# A nanobody against S-adenosylmethionine tRNA ribosyltransferase

The target surface in question was a mostly helical patch, mixing nonpolar and charged side chains, on a bacterial S-adenosylmethionine tRNA ribosyltransferase.

Target sequence, possibly a single domain: MGTLEDMVIAACVLEMARERGPGKTLCPSEVARRLDPEDWEPLMPRVRLAAAKLAAERKVRVTQQGVEVDPLLVSGPFRIGVVAAE

Starting nanobody (VHH): QVQLQESGGGLVQAGGSLTLSCAVSGLTFSSYNMGWFRQAPGKEREFVAAIDYVEDTTYYTDSVKGRFTISRDNAKNTVFLQMNSLKPEDTAVYYCAAFRILRRLSPSGNPVEFYWGQGTQVTVSS

Here is the predicted structure of the unmutated complex.
Amino acid sequence: MGTLEDMVIAACVLEMARERGPGKTLCPSEVARRLDPEDWEPLMPRVRLAAAKLAAERKVRVTQQGVEVDPLLVSGPFRIGVVAAE
Amino acid sequence: QVQLQESGGGLVQAGGSLTLSCAVSGLTFSSYNMGWFRQAPGKEREFVAAIDYVEDTTYYTDSVKGRFTISRDNAKNTVFLQMNSLKPEDTAVYYCAAFRILRRLSPSGNPVEFYWGQGTQVTVSS
Repeated sequence: MGTLEDMVIAACVLEMARERGPGKTLCPSEVARRLDPEDWEPLMPRVRLAAAKLAAERKVRVTQQGVEVDPLLVSGPFRIGVVAAE
Repeated sequence: QVQLQESGGGLVQAGGSLTLSCAVSGLTFSSYNMGWFRQAPGKEREFVAAIDYVEDTTYYTDSVKGRFTISRDNAKNTVFLQMNSLKPEDTAVYYCAAFRILRRLSPSGNPVEFYWGQGTQVTVSS
């Protein structure tokens, strides 16, 4: 179920990926710090979940070491980017 | 002064359709993300649909996907929610919202600017 905060987080993920542009990526901590620079670490699980949902809907691309992954199934840091134009 | 005014709510039988509208004034509409939220009695307000300002990318909560369509008309400063195949569980007060993620923190420290409408009642009878 979507909450107000989860929608804001998802919008932020997508906006920051678009600002970064094609061929470039960002990490979840950049989103969390944008939303709460003084206490961003507690947001990390929700940011990772938002990225996972956006990736499942093919609105962003999630990678580890350049390989597209399912962020719900991997451990460790991942990168978020725009979906390449087709 | 920012104002969001919802309209189009009412009573409809299950399986029916309604179109909600939200007219917005007092802000630069084309630079805001727009959304619809709903609140049923005894429940928290929940996200329904949103449309971003950049590419009109749409977002939906799972329970409405395939049934609801959000759209916007920047020339009329209006956001719409087309609701099809309505179910009794869609019964709620529907709120229009305008929001923007700030490039800088506001003086209050809040990174998100939100404006809310007063809501319109949608009642779906079985």

Every structure here, and every gain, loss or tie, was computed rather than measured. Residues were numbered sequentially along each chain, not by an antibody scheme. Each step made one or two swaps in the parent, meaning the best design so far.

## The binder's CDR2 and CDR3 loops

Step 1 made D56S in CDR2. The starting design had no reliable placement on the target, so none of its residues had assignable contacts. Think of D56S as a neutral swap for predicted binding. Removing the negative charge left the placement unresolved, and the parent stayed.

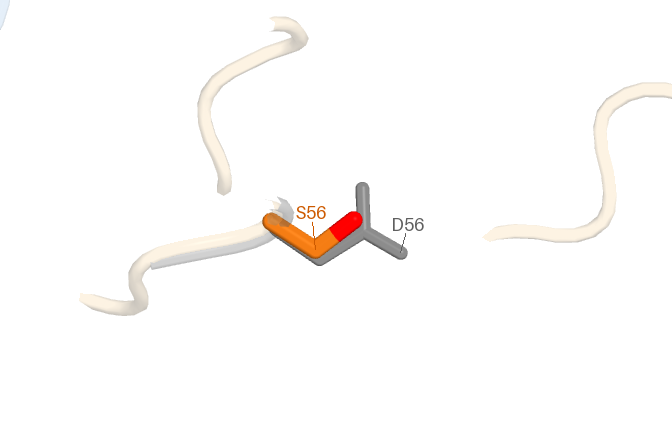
D56S, with the parent laid onto the new pose, the old side chain gray and the new one orange; target residues, blue in other close-ups, were too distant to draw. These views use one predicted model apiece and draw its polar contacts as dashes; only those that persist from model to model count as bonds in the text.

Step 2 paired T57K in CDR2 with F114W in CDR3, adding a positive charge and a larger ring. Swapped into the parent, T57K/F114W impaired predicted binding. No dependable pose emerged, and neither swap could be blamed alone.

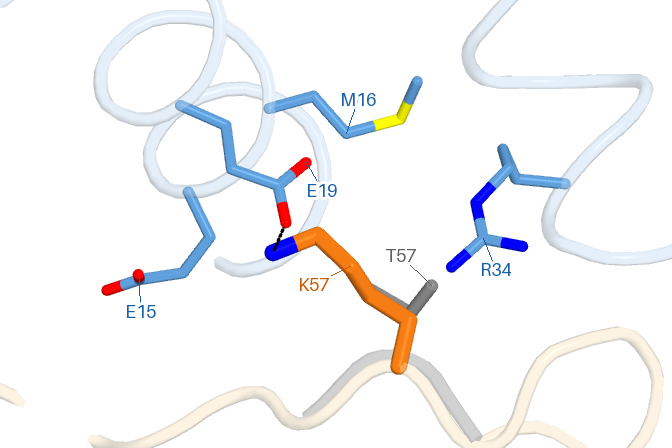
T57K with target E15, M16, E19 and R34, the parent laid onto the new pose.

Step 3, D52H/F99M, replaced a CDR2 acid with histidine and a CDR3 ring with a flexible chain. The pair was unfavorable for modelled binding. With the complex still uncertain, no contacts could explain why.

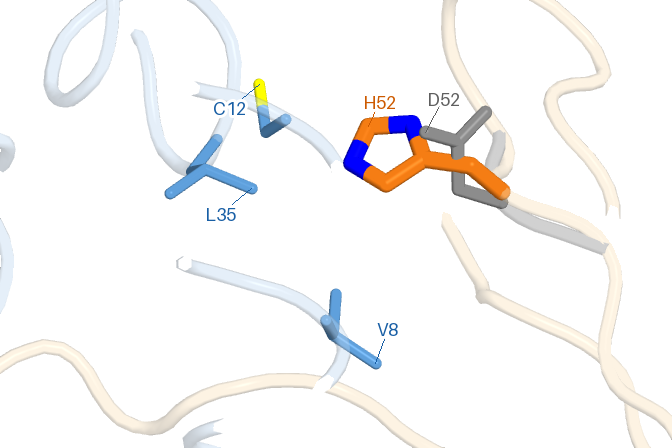
D52H with target V8, C12 and L35, the parent laid onto the new pose.

Let's talk about step 4, T58S, which removed a methyl group from CDR2. It made no real difference to predicted binding. The binder remained unplaced, and the swap was dropped.

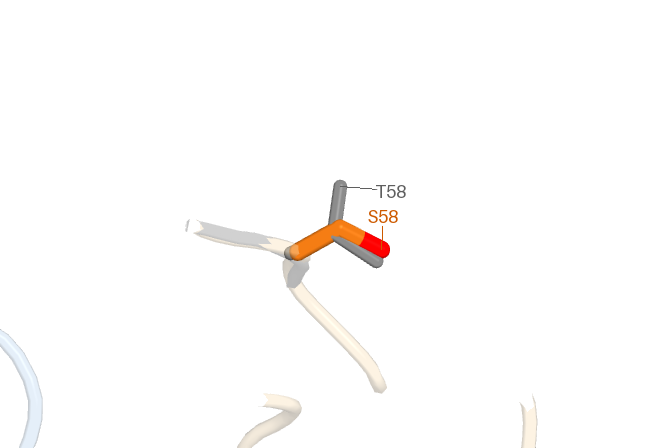
T58S, the parent laid onto the new pose, with no target residue near enough to draw.

Step 5, I101R, exchanged a branched nonpolar side chain in CDR3 for a long cation. By the prediction, it likely disfavored complex formation. No trustworthy structure showed why, and the starting design remained the parent.

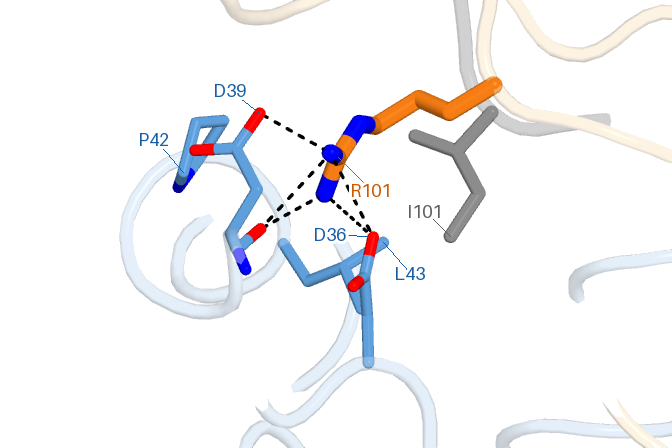
I101R with target D36, D39, P42 and L43, the parent laid onto the new pose.

## Around target E15 and R18

Step 6 made Y53R, replacing a CDR2 tyrosine that had no known partner. Think of Y53R as a large upgrade to predicted binding. The binder now took a defined pose, with R53 forming a salt bridge to target E15. That pairing plausibly anchored the loop, despite the like charge of target R18 nearby. This design became the parent.

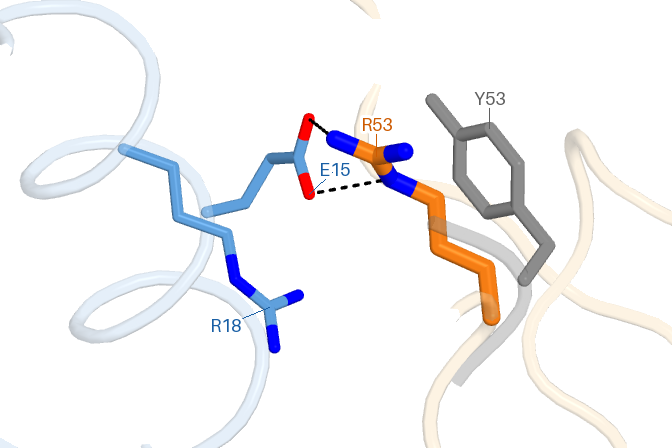
Y53R with target E15 and R18.

Step 7, R53M, put methionine in place of the arginine that paired with target E15. Introduced into the parent, it weakened predicted binding. M53 still lay against target E15, while binder N33 gained a hydrogen bond to that glutamate and binder D56 gained packing and a salt bridge with target K59. These additions apparently could not repay the lost charge pair.

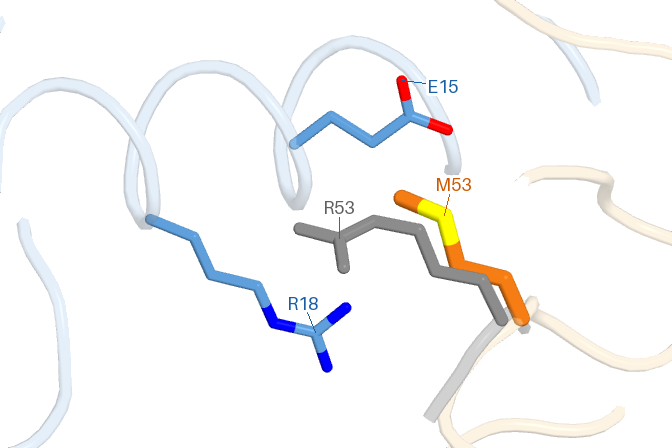
R53M with target E15 and R18.

Step 8, R53S, shortened the same salt-bridging arginine to serine. It was strongly unfavorable for computed binding, and the pose became uncertain. Serine offered neither arginine's charge nor methionine's reach, suggesting that both properties mattered. The original tyrosine's poor showing argued that size alone was insufficient.

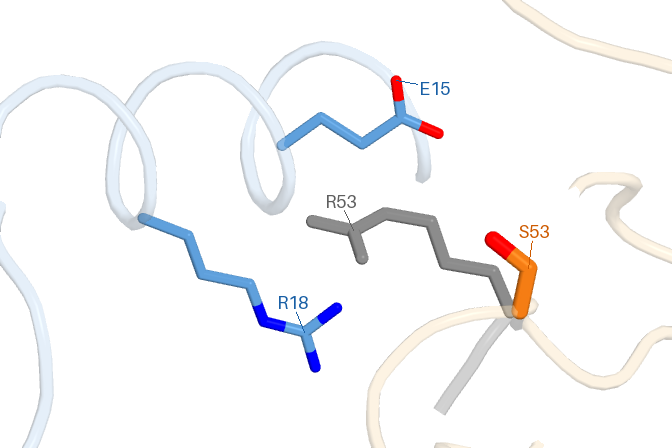
R53S with target E15 and R18.

Let's talk about step 9, D52Q, at the neighboring CDR2 aspartate, which formed a salt bridge with target R18. It hurt predicted binding badly, leaving no reliable pose. Glutamine could offer hydrogen bonds but no charge. Binder D52 and R53 thus seemed to work as an acid and base matched to target R18 and E15.

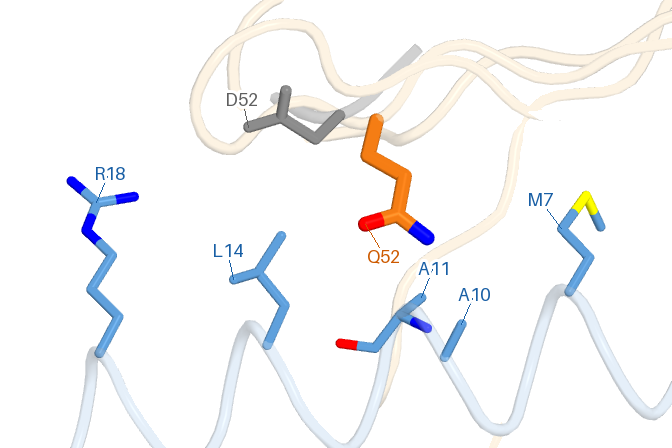
D52Q with target M7, A10, A11, L14 and R18.

Step 10 made N33I in CDR1, where the asparagine only grazed target A11. In the model, N33I likely disfavored complex formation. Isoleucine made no better contact, and two others disappeared: binder F37 with target M7, and binder T57 with target L14. The branched side chain may have nudged the binder out of position. The parent still carried only Y53R.

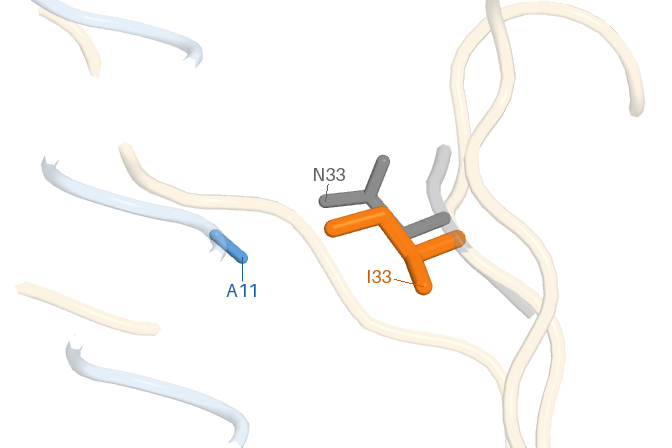
N33I with target A11.

## CDR3 against the target's helices

Step 11 made I101P/R103P in CDR3. Binder I101 had rested against target C12, E15 and R34, and binder R103 against target E19. Think of the pair as a severe downgrade to expected binding. The complex lost its defined arrangement. Two prolines, restricting the backbone and removing its amide hydrogens, could have reshaped the loop as well as costing side-chain contact, though their separate effects were unknown.

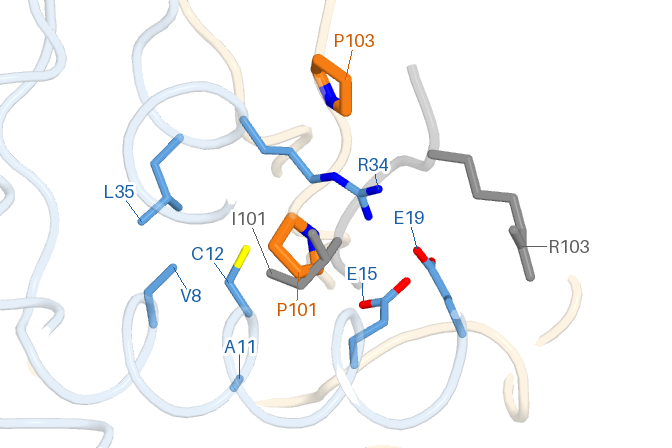
I101P/R103P with target V8, A11, C12, E15, E19, R34 and L35.

Step 12, F99L/I101V, trimmed two CDR3 side chains while keeping them nonpolar. F99 had touched target M7, and I101 target C12, E15 and R34. Swapped into the parent, the pair sharply impaired predicted binding, and no credible pose remained. Nonpolar character was apparently not enough: at least one position seemed to need its original size or shape.

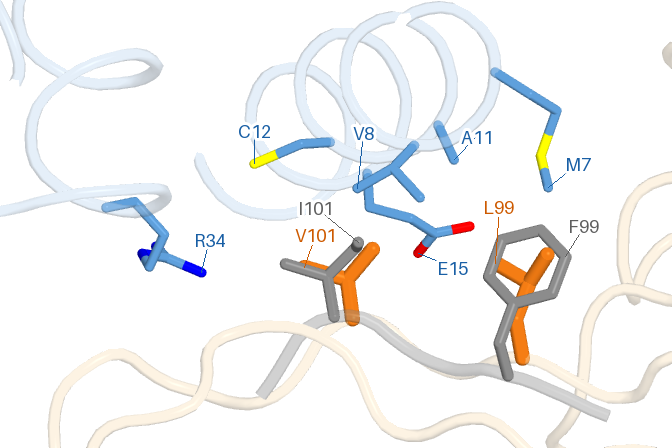
F99L/I101V with target M7, V8, A11, C12, E15 and R34.

## Target K59 and the face around target M7

Step 13 made D56N in CDR2, where the aspartate had a backbone hydrogen bond with K59 in a target loop. D56N was highly unfavorable for modelled binding, and the placement became unreliable. A backbone bond alone did not explain this, but attraction between the acid and the lysine might have. Removing that charge with D56S had been neutral, perhaps because the starting design had no settled interface to lose.

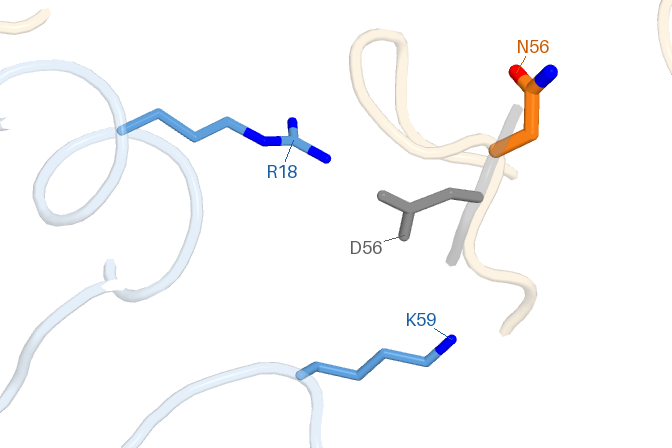
D56N with target R18 and K59, the variant laid onto the parent's pose.

Let's talk about step 14, Y59W, at a CDR2 tyrosine that lay on target M7 and A10. It helped predicted binding. W59 kept those contacts and extended to target A11 and L14, while binder D56 gained a salt bridge with target K59. The small alanines probably left room for the broad indole to cover more nonpolar helix surface. Y53R/Y59W became the parent.

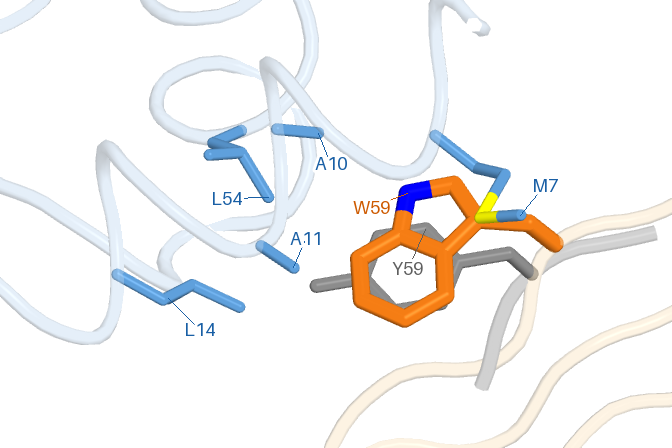
Y59W with target M7, A10, A11, L14 and L54.

Step 15 made F99Y/P111Y in CDR3, where F99 had contacted target M7 and P111 target L35. As computed, the pair likely disfavored complex formation, and by a wide margin. Y99 only brushed target M7 and A11, and Y111 leaned on target R34 instead of L35. Binder D56 lost its salt bridge, and binder W59 lost target A11. Binder F37, A50 and T57 picked up target L4, M7 and K59, respectively. The added hydroxyl, the bulkier replacement for proline, or both may have shifted the whole interface.

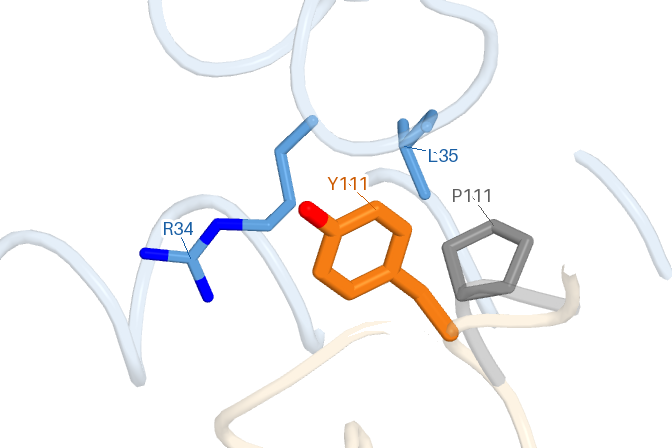
P111Y with target R34 and L35.

Step 16, W59E, replaced the tryptophan spanning target M7, A10, A11 and L14 with an acid. Think of W59E as a major downgrade to predicted binding. No dependable pose survived. Glutamate probably supplied too little nonpolar surface and brought an unpaired charge to a patch that had accommodated both tyrosine and tryptophan.

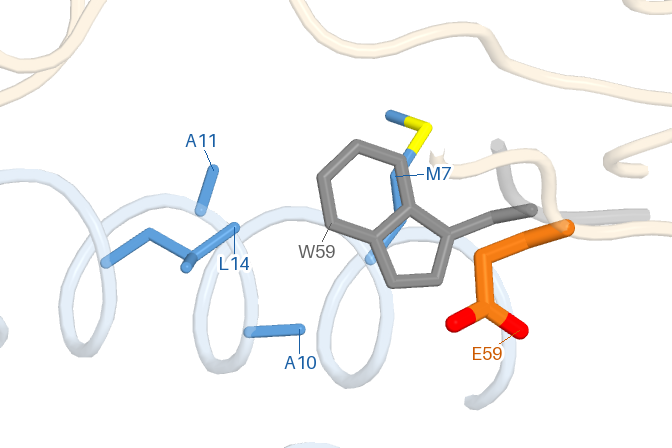
W59E with target M7, A10, A11 and L14.

Step 17 made V54I/F114W. V54 in CDR2 had scarcely reached target R18, and F114 in CDR3 had sat against target V8. Swapped into the parent, the pair boosted predicted binding and was kept. I54 now packed against target R18, and W114 stayed on target V8. Larger side chains plausibly filled the interface better, but neither swap could take the credit alone. F114W had also appeared in the losing pair of step 2, with a different companion and parent.

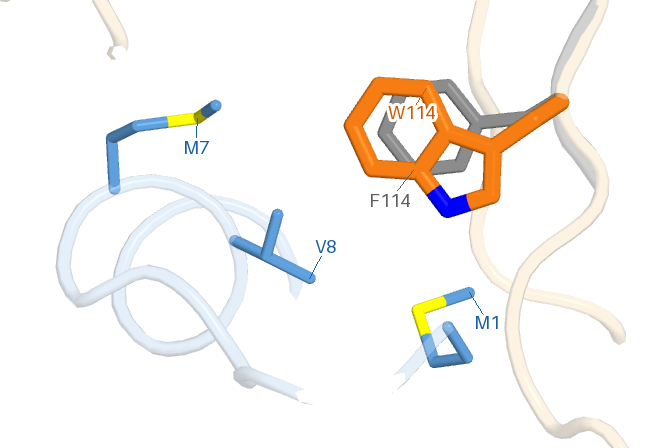
F114W with target M1, M7 and V8.

## The whole interface

The best design overall carried Y53R/V54I/Y59W/F114W. Its predicted binding was far better than that of the start, and its interface was modelled with confidence.

Final sequence: QVQLQESGGGLVQAGGSLTLSCAVSGLTFSSYNMGWFRQAPGKEREFVAAIDRIEDTTWYTDSVKGRFTISRDNAKNTVFLQMNSLKPEDTAVYYCAAFRILRRLSPSGNPVEWYWGQGTQVTVSS

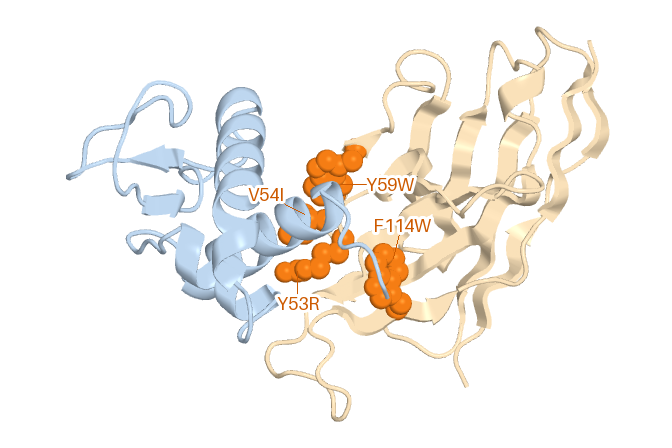
The final complex, with the target pale blue, the binder pale orange and side chains that differed from the start as orange spheres.

The predictions favored matched charges in CDR2: an acid at binder position 52 for target R18, arginine at 53 for target E15, and an acid at 56 for target K59. Beside these, they favored broad nonpolar cover of the helix, with tryptophan at binder position 59 over target M7, A10, A11 and L14, and phenylalanine at 99 over target M7, V8 and A11. Binder I54 and W114 were favored as a pair.

Binder F37 and F47 in the framework, with A50 in CDR2, also gathered around target M7. CDR3 extended the interface, setting I101 against target C12, E15 and R34, R103 against target E19, and P111 against target L35.

Once a pose was established, the predictions went against neutral replacements at binder positions 52, 53 and 56, an acid at 59, and isoleucine at 33. In CDR3, where that evidence came from paired swaps, they favored keeping the original residues over shrinking 99 and 101, placing prolines at 101 and 103, or placing tyrosines at 99 and 111.